Changing a minibinder against Tidunavirus dihydrofolate reductase

The binder covers a patch of Tidunavirus dihydrofolate reductase where a helix lies beside strands and loops, exposing hydrophobic side chains bordered by charged ones. All structures and binding outcomes here come from computation, and none has been measured.

Target sequence: MYRQLSMIVAMSKNRCIGRSNKLLWNLPADMKWFRKQTEGRPVVMGHRTHKSIGRLLPNRQNIILSRDEDLVIPGALVLNSVEEVLRMAELLDDMVIIGGENIYKAFLPYTNLIMRTTVDAEMEGDAFFPDVDNEFYQFAVTRYEQDEKHFADLTFEILMRNTEDTHETTD

Starting binder, 85 residues: SVLDLLKEIFKRLFAAFFSPETTPEERKALKFIMLLVAEIYDAIKKYKPQDEQIYDGKVDNVSVRFIVNPRGNRVKVIIRKSPKQ

Folding the sequences together gives this model.
């Protein structure tokens, strides 16, 4: 089931999302968008992403995906497989994947909606978001022009999965 | 439906897990019970049984029984915490 699973990502024009487990930028408008889209919702991240953030995200149910069955993170729910996350997504009817690269790749086949920020710059890095333009269409778009706090233009998109692919993806 | 009841039960367990008053021991048990409910949900959805189904689980000294009656649209949960003997 795809209807309850979404992703949120900020990436460069060349789809770079990070370098050495760190964000490449500090963009207040993107941070505001991220909070607005995720606040009050269950969010799922990999253990590396959690360590990079350095704290639990306030006002959200933090779910950490890790193969370490003994991992305990106070205040977070640790799950050990993609299957466990998908089962919970169906029962909760709402869940947002927030990264990183391996987590995006693992959940992309099950995702029906992507909240994508594109930073109008090319960036070097070692973590990338998959190319989704064949499977998703632009439902909504908003642009944010460069200013004194933003080194480049930003584009905020809501992408939705093409409906004719839903049945074929299960075969 | 019993699937809707199981979703409601799951959402309550999920909220309890994230409650600031929940202890680490309680979180461990809540996580186990949430995973069990998710497995029960999948099984009921897949096999669509009409007769009463019983699902058991145990974590540490806590045992849990779910009695799922699809025909009666009822779910009963029995939780027992056993002391060390």
């Amino acid at each position: 089931m795809y209807r309850q699973l979404s992703m949120i990502v900020a990436m460069s024009k060349n789809r770079c999302i990070g370098r050495s487990n760190k964000l490449l930028w500090n963009l207040p408008a993107d941070m505001k968008w991220f909070r607005k889209q995720t606040e009050g919702r269950p969010v799922v991240m990999g253990h590396r992403t959690h360590k990079s953030i350095g704290r639990l995200l306030p006002n959200r149910q933090n779910i950490i995906l890790s193969r370490d069955e003994d991992l305990v993170i106070p205040g977070a729910l640790v799950l050990n497989s993609v299957e466990e996350v998908l089962r919970m997504a169906e029962l909760l009817d709402d869940m947002v994947i927030i990264g990183g690269e391996n987590i995006y790749k693992a959940f992309l086949p099950y995702t029906n909606l992507i909240m994508r920020t594109t930073v109008d710059a090319e960036m070097e890095g070692d973590a990338f978001f998959p190319d989704v333009d064949n499977e998703f269409y632009q439902f909504a778009v908003t642009r944010y022009e460069q200013d004194e706090k933003h080194f480049a233009d930003l584009t905020f998109e809501i992408l939705m999965r093409n409906t004719e692919d839903t049945h074929e993806t299960t075969d | 439906s019993v699937l809707d009841l199981l979703k409601e039960i799951f959402k309550r367990l999920f909220a309890a897990f994230f409650s600031p008053e929940t202890t680490p021991e309680e979180r461990k048990a809540l996580k186990f019970i949430m995973l069990l409910v998710a497995e029960i949900y999948d099984a009921i959805k897949k096999y669509k049984p009409q007769d009463e189904q019983i699902y058991d689980g145990k974590v540490d000294n806590v045992s849990v029984r779910f009695i799922v009656n699809p025909r009666g649209n009822r779910v009963k949960v029995i939780i027992r915490k056993s002391p060390k003997q």

The binder meets this surface with two helices. Helix 1 runs from the target's Leu91, Leu92 and Asp93 across to its Gln61, Ile63, Ala76 and Leu77. Helix 2 reaches from the target's Leu77 along the helix bearing Glu84, Arg87, Met88 and Glu90. Each mutant is made from, and compared with, the best design so far, called the working design.

Mutant 1. The prediction for I40V is that binding stays about flat. The binder's Ile40, in helix 2, has no lasting contact with the target, and neither does valine. Removing a methyl group here seems to matter little, and the starting sequence remains the working design.

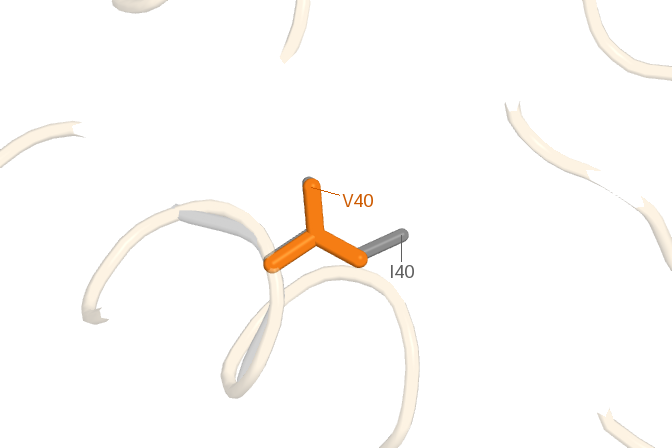
Close-up of I40V, with no target residue near enough to draw; in these close-ups the old side chain is gray, the new one orange and target residues blue. Dashes in these pictures mark polar contacts in a single prediction; the text goes by what most predictions agree on, which may be fewer bonds.

Mutant 2. Predicted affinity following F32A, D42E and Q50E is essentially unchanged. The binder's positions 32 (helix 2) and 50 (a loop) stay clear of the target. At position 42 in helix 2, glutamate keeps aspartate's salt bridge to the target's Arg87 but loses the packing against it. It also trades one like-charged target neighbor, Glu90, for another, Glu83. The changes are not kept.

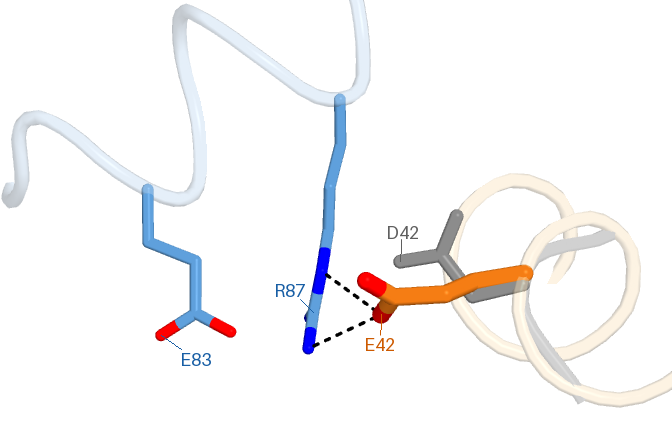
D42E with the target's Glu83 and Arg87.

Mutant 3. The change is M34F, and the computed verdict is strongly destabilizing for binding. Both side chains at this helix 2 position touch the target's Leu77, but the binder's Phe14 now loses contact with the target's Pro42. A rigid ring may crowd a space that flexible methionine fits, disturbing helix 1. Met34 stays.

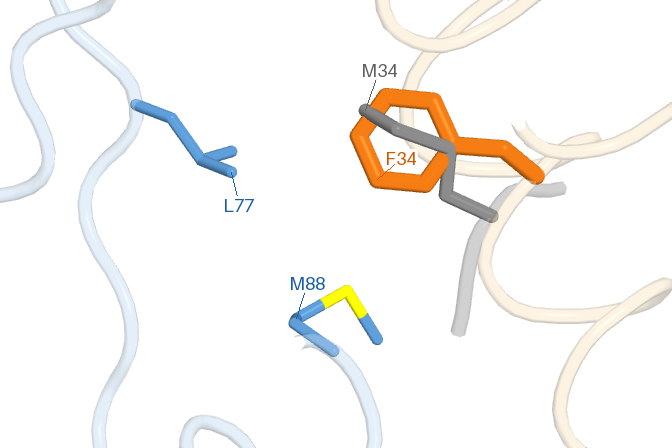
M34F with the target's Leu77 and Met88.

Mutant 4. For E21K, I33Q and D42E, predicted binding is down. The binder's positions 21 (a loop) and 33 (helix 2) make no steady target contact before or after. Its Glu42 still pairs with the target's Arg87 and again approaches Glu83, while the binder's Ala38 slips off Arg87. D42E also appeared in neutral mutant 2, which hints at the other changes, but none is isolated. All are dropped.

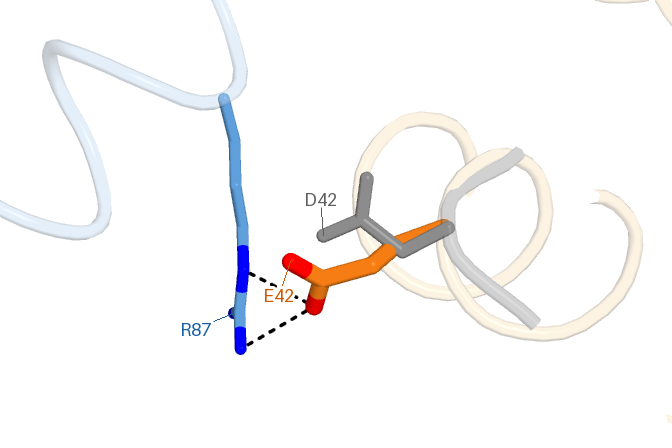
D42E with the target's Arg87.

Mutant 5. Modelled affinity following E39Y comes out about the same. The binder's Glu39, in helix 2, forms a salt bridge with the target's Arg87, whereas tyrosine finds no stable partner. That bridge appears dispensable, perhaps because the binder's Asp42 pairs with the same arginine. The working design stands.

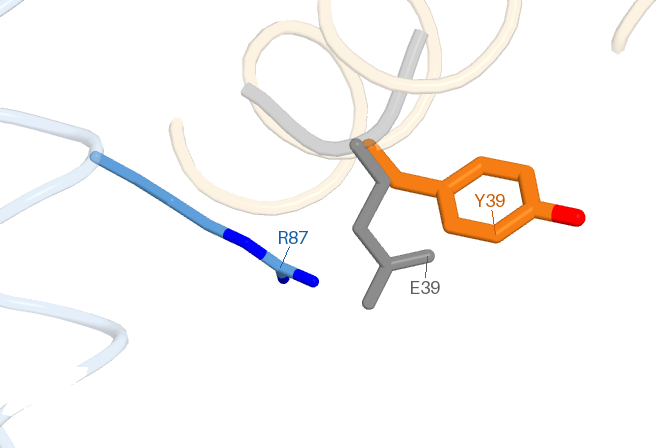
E39Y with the target's Arg87.

Mutant 6. The change is F17Y, predicted to be neutral for binding. The helix 1 ring still rests against the target's Ala76 and Leu77, and its new hydroxyl forms a hydrogen bond to the backbone of Ala76. That bond may only repay the cost of taking the hydroxyl out of water. Phe17 is retained.

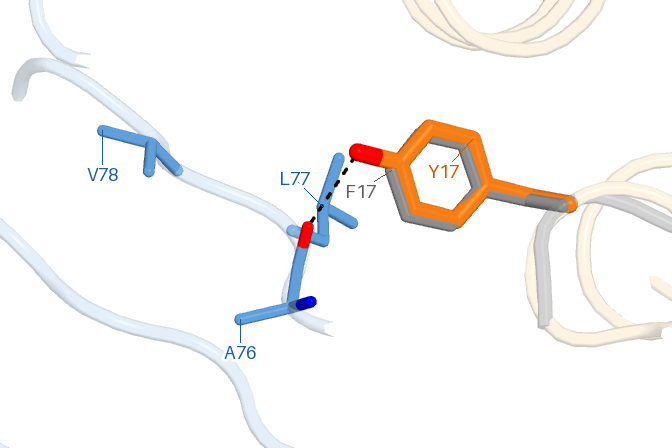
F17Y with the target's Ala76, Leu77 and Val78.

Mutant 7. With K7F, F14W and E39W, the prediction is that binding goes down. In helix 1, Phe7 keeps contact with the target's Leu91 but cannot form lysine's salt bridge to Asp93, and Trp14 touches the same target residues as Phe14 did. In helix 2, Trp39 leans on the target's Arg87 in place of a charge pair. The binder's Lys11 also loses the target's Leu92, and its Phe18 loses Asn62 and Leu77. Lost charge pairing and extra bulk could both contribute, and the set is discarded.

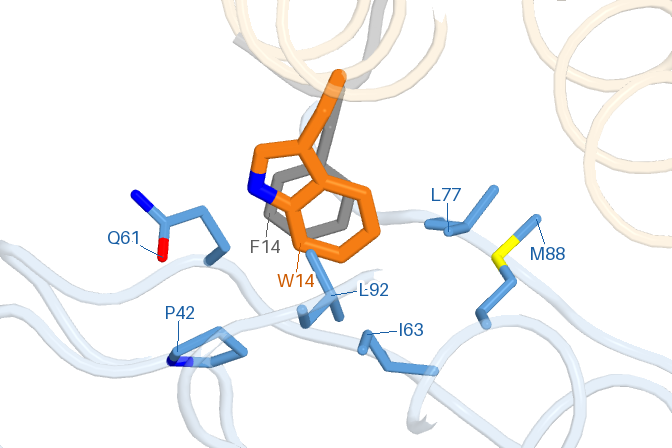
F14W with the target's Pro42, Gln61, Ile63, Leu77, Met88 and Leu92.

Mutant 8. Predicted affinity following F10D, F14I and L35F is far lower. Beforehand, the binder's Phe10 covers the target's Met88, Leu91 and Leu92, its Phe14 sits among Pro42, Gln61, Ile63, Leu77 and Leu92, and its Leu35 meets Glu84 and Met88. The mutant cannot be placed reliably on the target, so its contacts are unknown. Putting a charge against hydrophobic surface while reshaping nearby packing is plausibly too disruptive. None of these changes is kept.

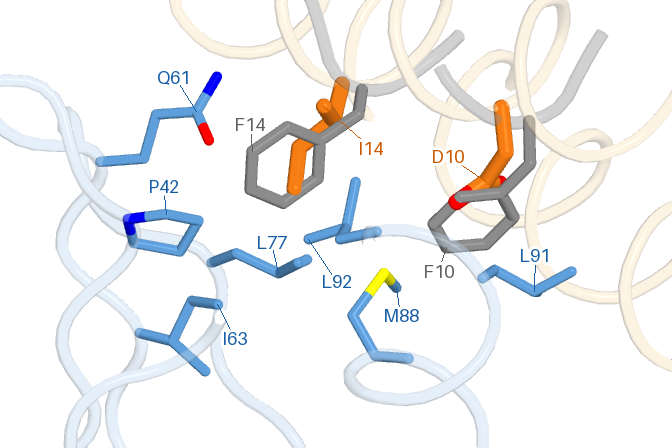
F14I and F10D with the target's Pro42, Gln61, Ile63, Leu77, Met88, Leu91 and Leu92.

Mutant 9. The change is K7Y, computed to be destabilizing for binding. Tyrosine still touches the target's Leu91, but offers Asp93 a hydrogen bond instead of a salt bridge. The binder's Lys11 and Ala38 also lose their packing against the target's Leu92 and Arg87, respectively. A neutral donor seems a poor substitute for the positive charge, so Lys7 stays.

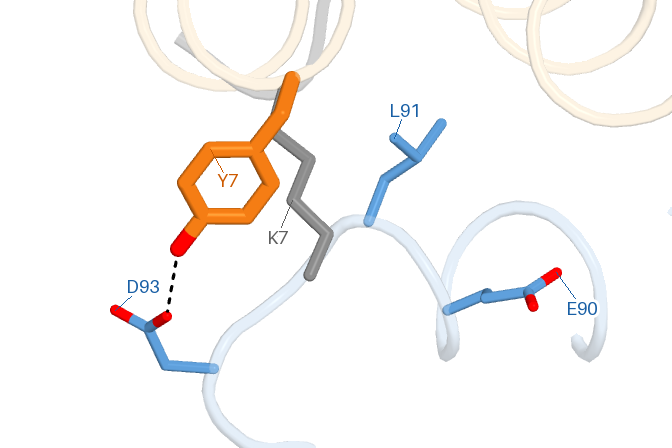
K7Y with the target's Glu90, Leu91 and Asp93.

Mutant 10. For F18Y, L35E and Y41G, predicted binding is sharply down. The binder's Phe18, in helix 1, spans the target's Gln61, Asn62, Ala76 and Leu77; tyrosine packs only against Gln61 and hydrogen bonds to the Asn62 backbone. In helix 2, Glu35 replaces leucine's packing with a negative charge beside the target's Glu84. Gly41 gives up the target's Glu90 and Leu91 and may loosen the helix. The damage cannot be apportioned, and all are dropped.

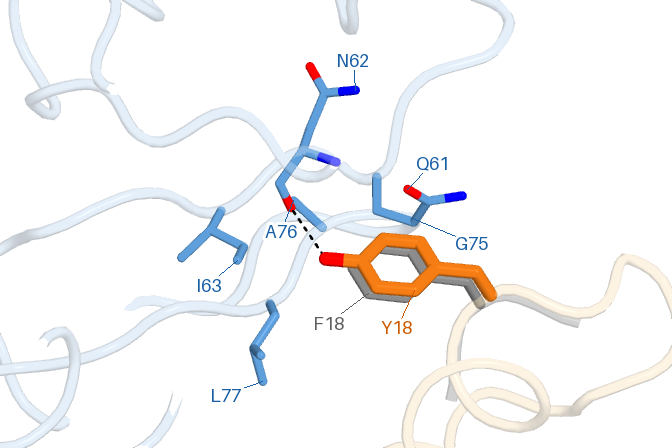
F18Y with the target's Gln61, Asn62, Ile63, Gly75, Ala76 and Leu77.

Mutant 11. Computed affinity following Y41V is roughly unchanged. Valine in helix 2 no longer reaches the target's Glu90 but still touches Leu91, suggesting that a modest hydrophobic side chain is enough here. With no gain, Tyr41 stays.

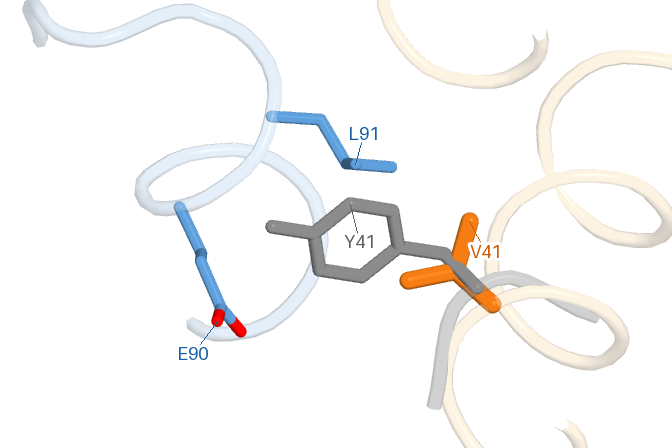
Y41V with the target's Glu90 and Leu91.

Mutant 12. The change is K11N, and the predicted verdict is neutral. In helix 1, Lys11 lies against the target's Leu92 and pairs with Asp93; asparagine instead hydrogen bonds to the backbone of Leu91. The binder's Ala38 also leaves the target's Arg87. The new bond may offset the losses, with the binder's Lys7 still serving Asp93. The change is not adopted.

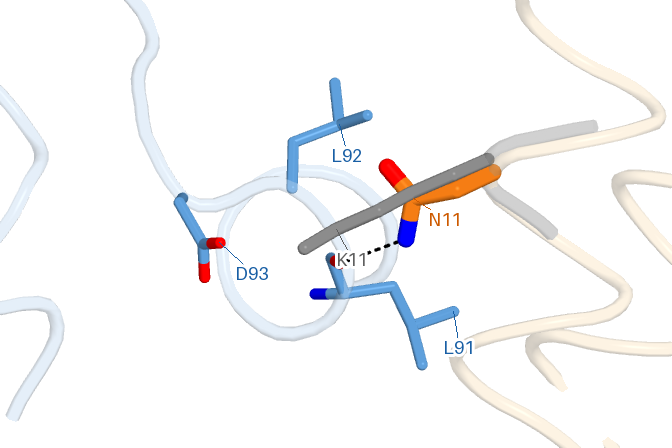
K11N with the target's Leu91, Leu92 and Asp93.

Mutant 13. With K7D, F18L and D42E, modelled binding is far down. No trustworthy bound arrangement emerges, so only the old contacts offer clues. The binder's Asp7 would put a negative charge where lysine paired with the target's Asp93, and its Leu18 removes the ring lying along Gln61, Asn62, Ala76 and Leu77. These seem likelier causes than D42E, tolerated in mutant 2. The working design stands.

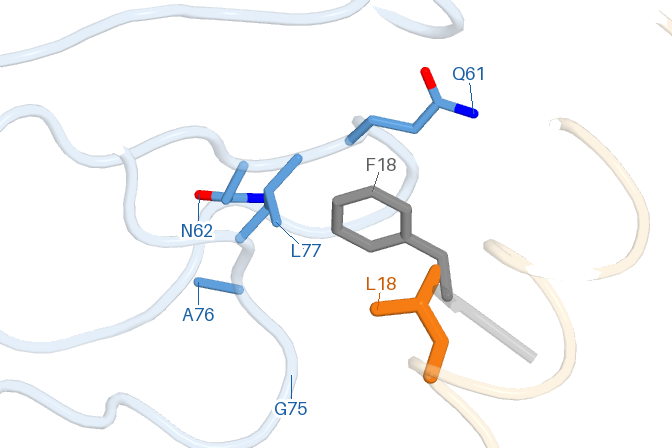
F18L with the target's Gln61, Asn62, Gly75, Ala76 and Leu77.

Mutant 14. Predicted affinity following F10T, L13M and A38M is higher. In helix 1, Thr10 keeps only the target's Leu91, giving up Met88 and Leu92, while position 13 remains off the interface. In helix 2, Met38 extends beyond alanine's contact with the target's Arg87 to reach Met88 and Leu91. The binder's Met34 gains the target's Met88, its Tyr41 hydrogen bonds to Glu90, and its Asp42 no longer packs against Arg87 or sits near Glu90. Methionine may fill space vacated by the ring, though no change is tested alone. This becomes the working design.

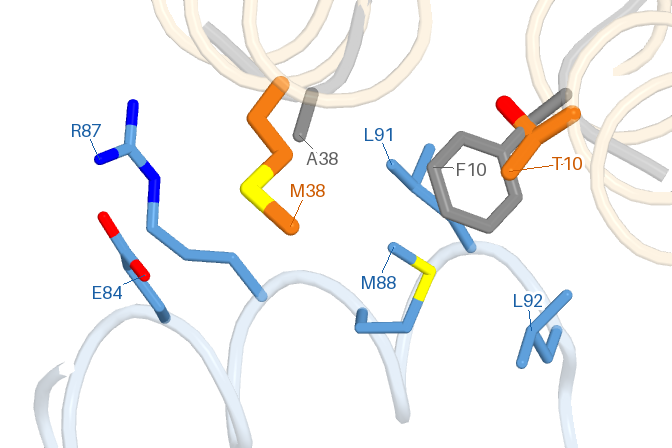
A38M and F10T with the target's Glu84, Arg87, Met88, Leu91 and Leu92.

Mutant 15. The change is K7T, predicted to be strongly destabilizing for binding. Threonine keeps the contact with the target's Leu91 but loses the salt bridge to Asp93, and renewed packing of the binder's Asp42 against the target's Arg87 does not compensate. As with K7Y, the missing charge is the likely cause. Lys7 stays.

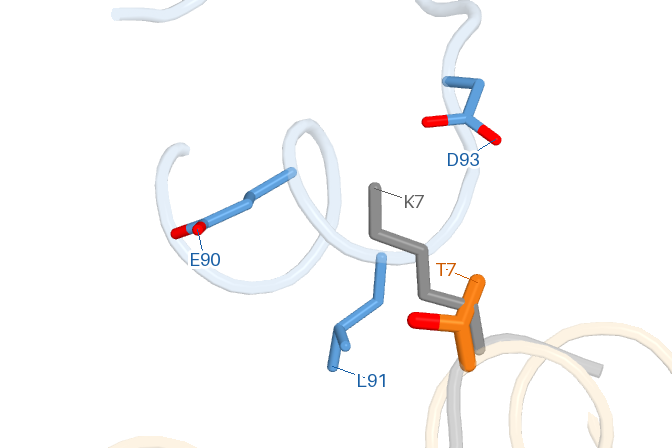
K7T with the target's Glu90, Leu91 and Asp93.

Mutant 16. For K31Q, predicted binding is down. At this helix 2 position, both residues touch the target's Leu77 and hydrogen bond to the Val78 backbone, so the contacts do not explain the drop. Lysine's charge may help against this acidic target, and it is retained.

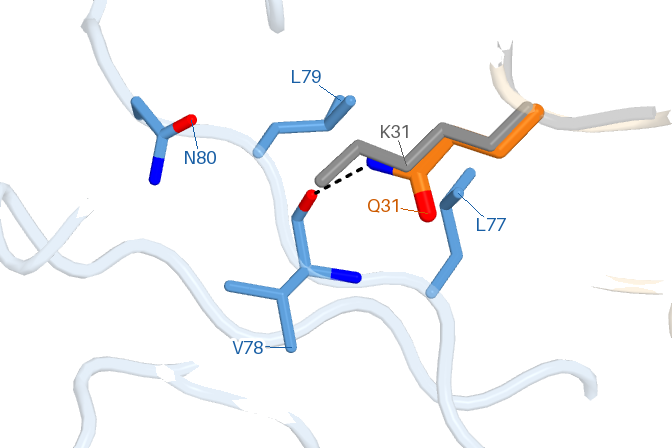
K31Q with the target's Leu77, Val78, Leu79 and Asn80.

Mutant 17. Modelled affinity following F14Y is much lower. Tyrosine touches the same target residues as phenylalanine: Pro42, Gln61, Ile63, Leu77 and Leu92. Its hydroxyl gains no hydrogen bond to the target, so the penalty may come from burying a polar group in a snug, largely hydrophobic pocket. Phe14 stays.

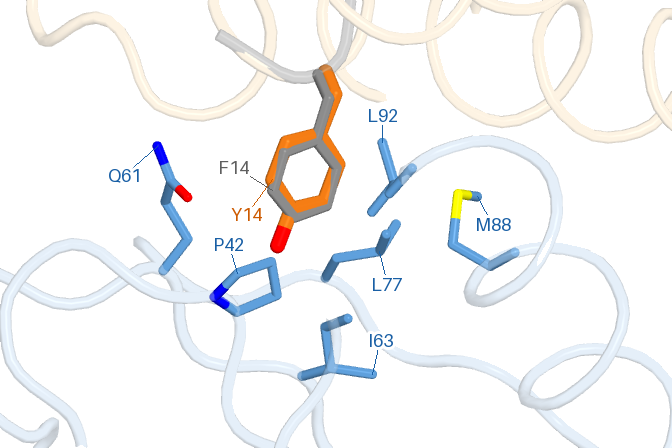
F14Y with the target's Pro42, Gln61, Ile63, Leu77, Met88 and Leu92.

Mutant 18. The change is S82E, and the computed verdict is stabilizing for binding. Neither serine nor glutamate at this binder loop position makes a lasting target contact, so the interface offers no explanation. The change is carried forward.

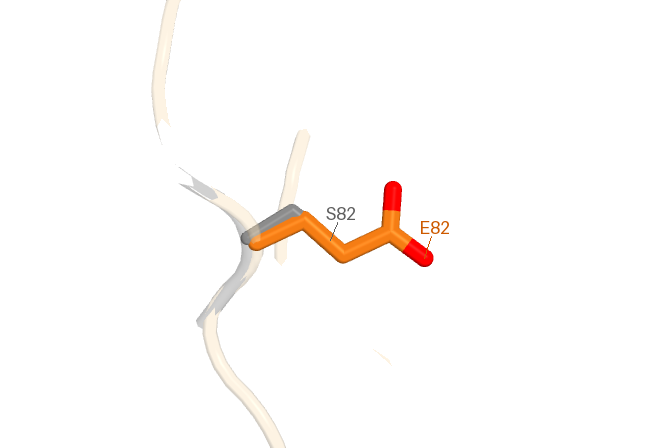
S82E, with no target residue near enough to draw.

Mutant 18 is the best design overall, carrying F10T, L13M, A38M and S82E. Its interface is modelled with confidence, and it is predicted to bind far better than the start.

Final binder: SVLDLLKEITKRMFAAFFSPETTPEERKALKFIMLLVMEIYDAIKKYKPQDEQIYDGKVDNVSVRFIVNPRGNRVKVIIRKEPKQ

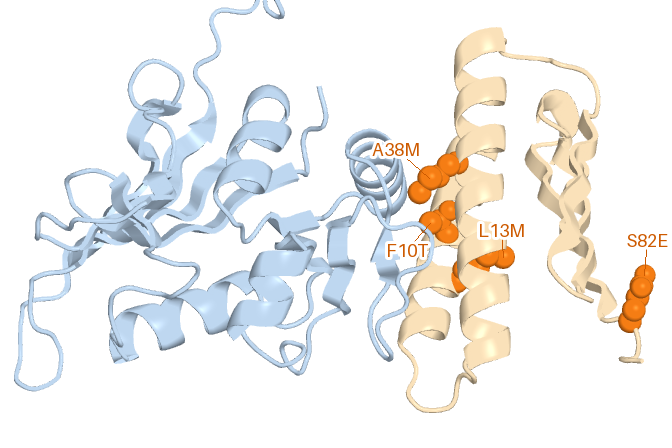
The whole final complex, with the target pale blue, the binder pale orange and side chains that differ from the start as orange spheres.

The predictions favor a closely fitted hydrophobic center with charged partners at its edges. On the binder, they favor phenylalanine at 14 for the pocket formed by the target's Pro42, Gln61, Ile63, Leu77 and Leu92, and flexible methionine at 34. Methionine at 38, covering the target's Met88 and Leu91, does well alongside threonine at 10 and methionine at 13, though only as a set. Binder Phe18 and Leu35 are worth keeping, with the caveat that they are replaced only in combinations.

At the edges, the predictions favor binder lysines at 7, facing the target's Asp93, and at 31, beside its Val78 backbone. Every design keeps an acid at binder position 42, opposite the target's Arg87, while positions 11, 17, 39 and 41 each accept a substitute without clear gain. The predictions argue against removing the charge at 7, adding a hydroxyl at 14 or putting a ring at 34, and, less firmly, against placing binder acids beside the target's Glu84 or Asp93.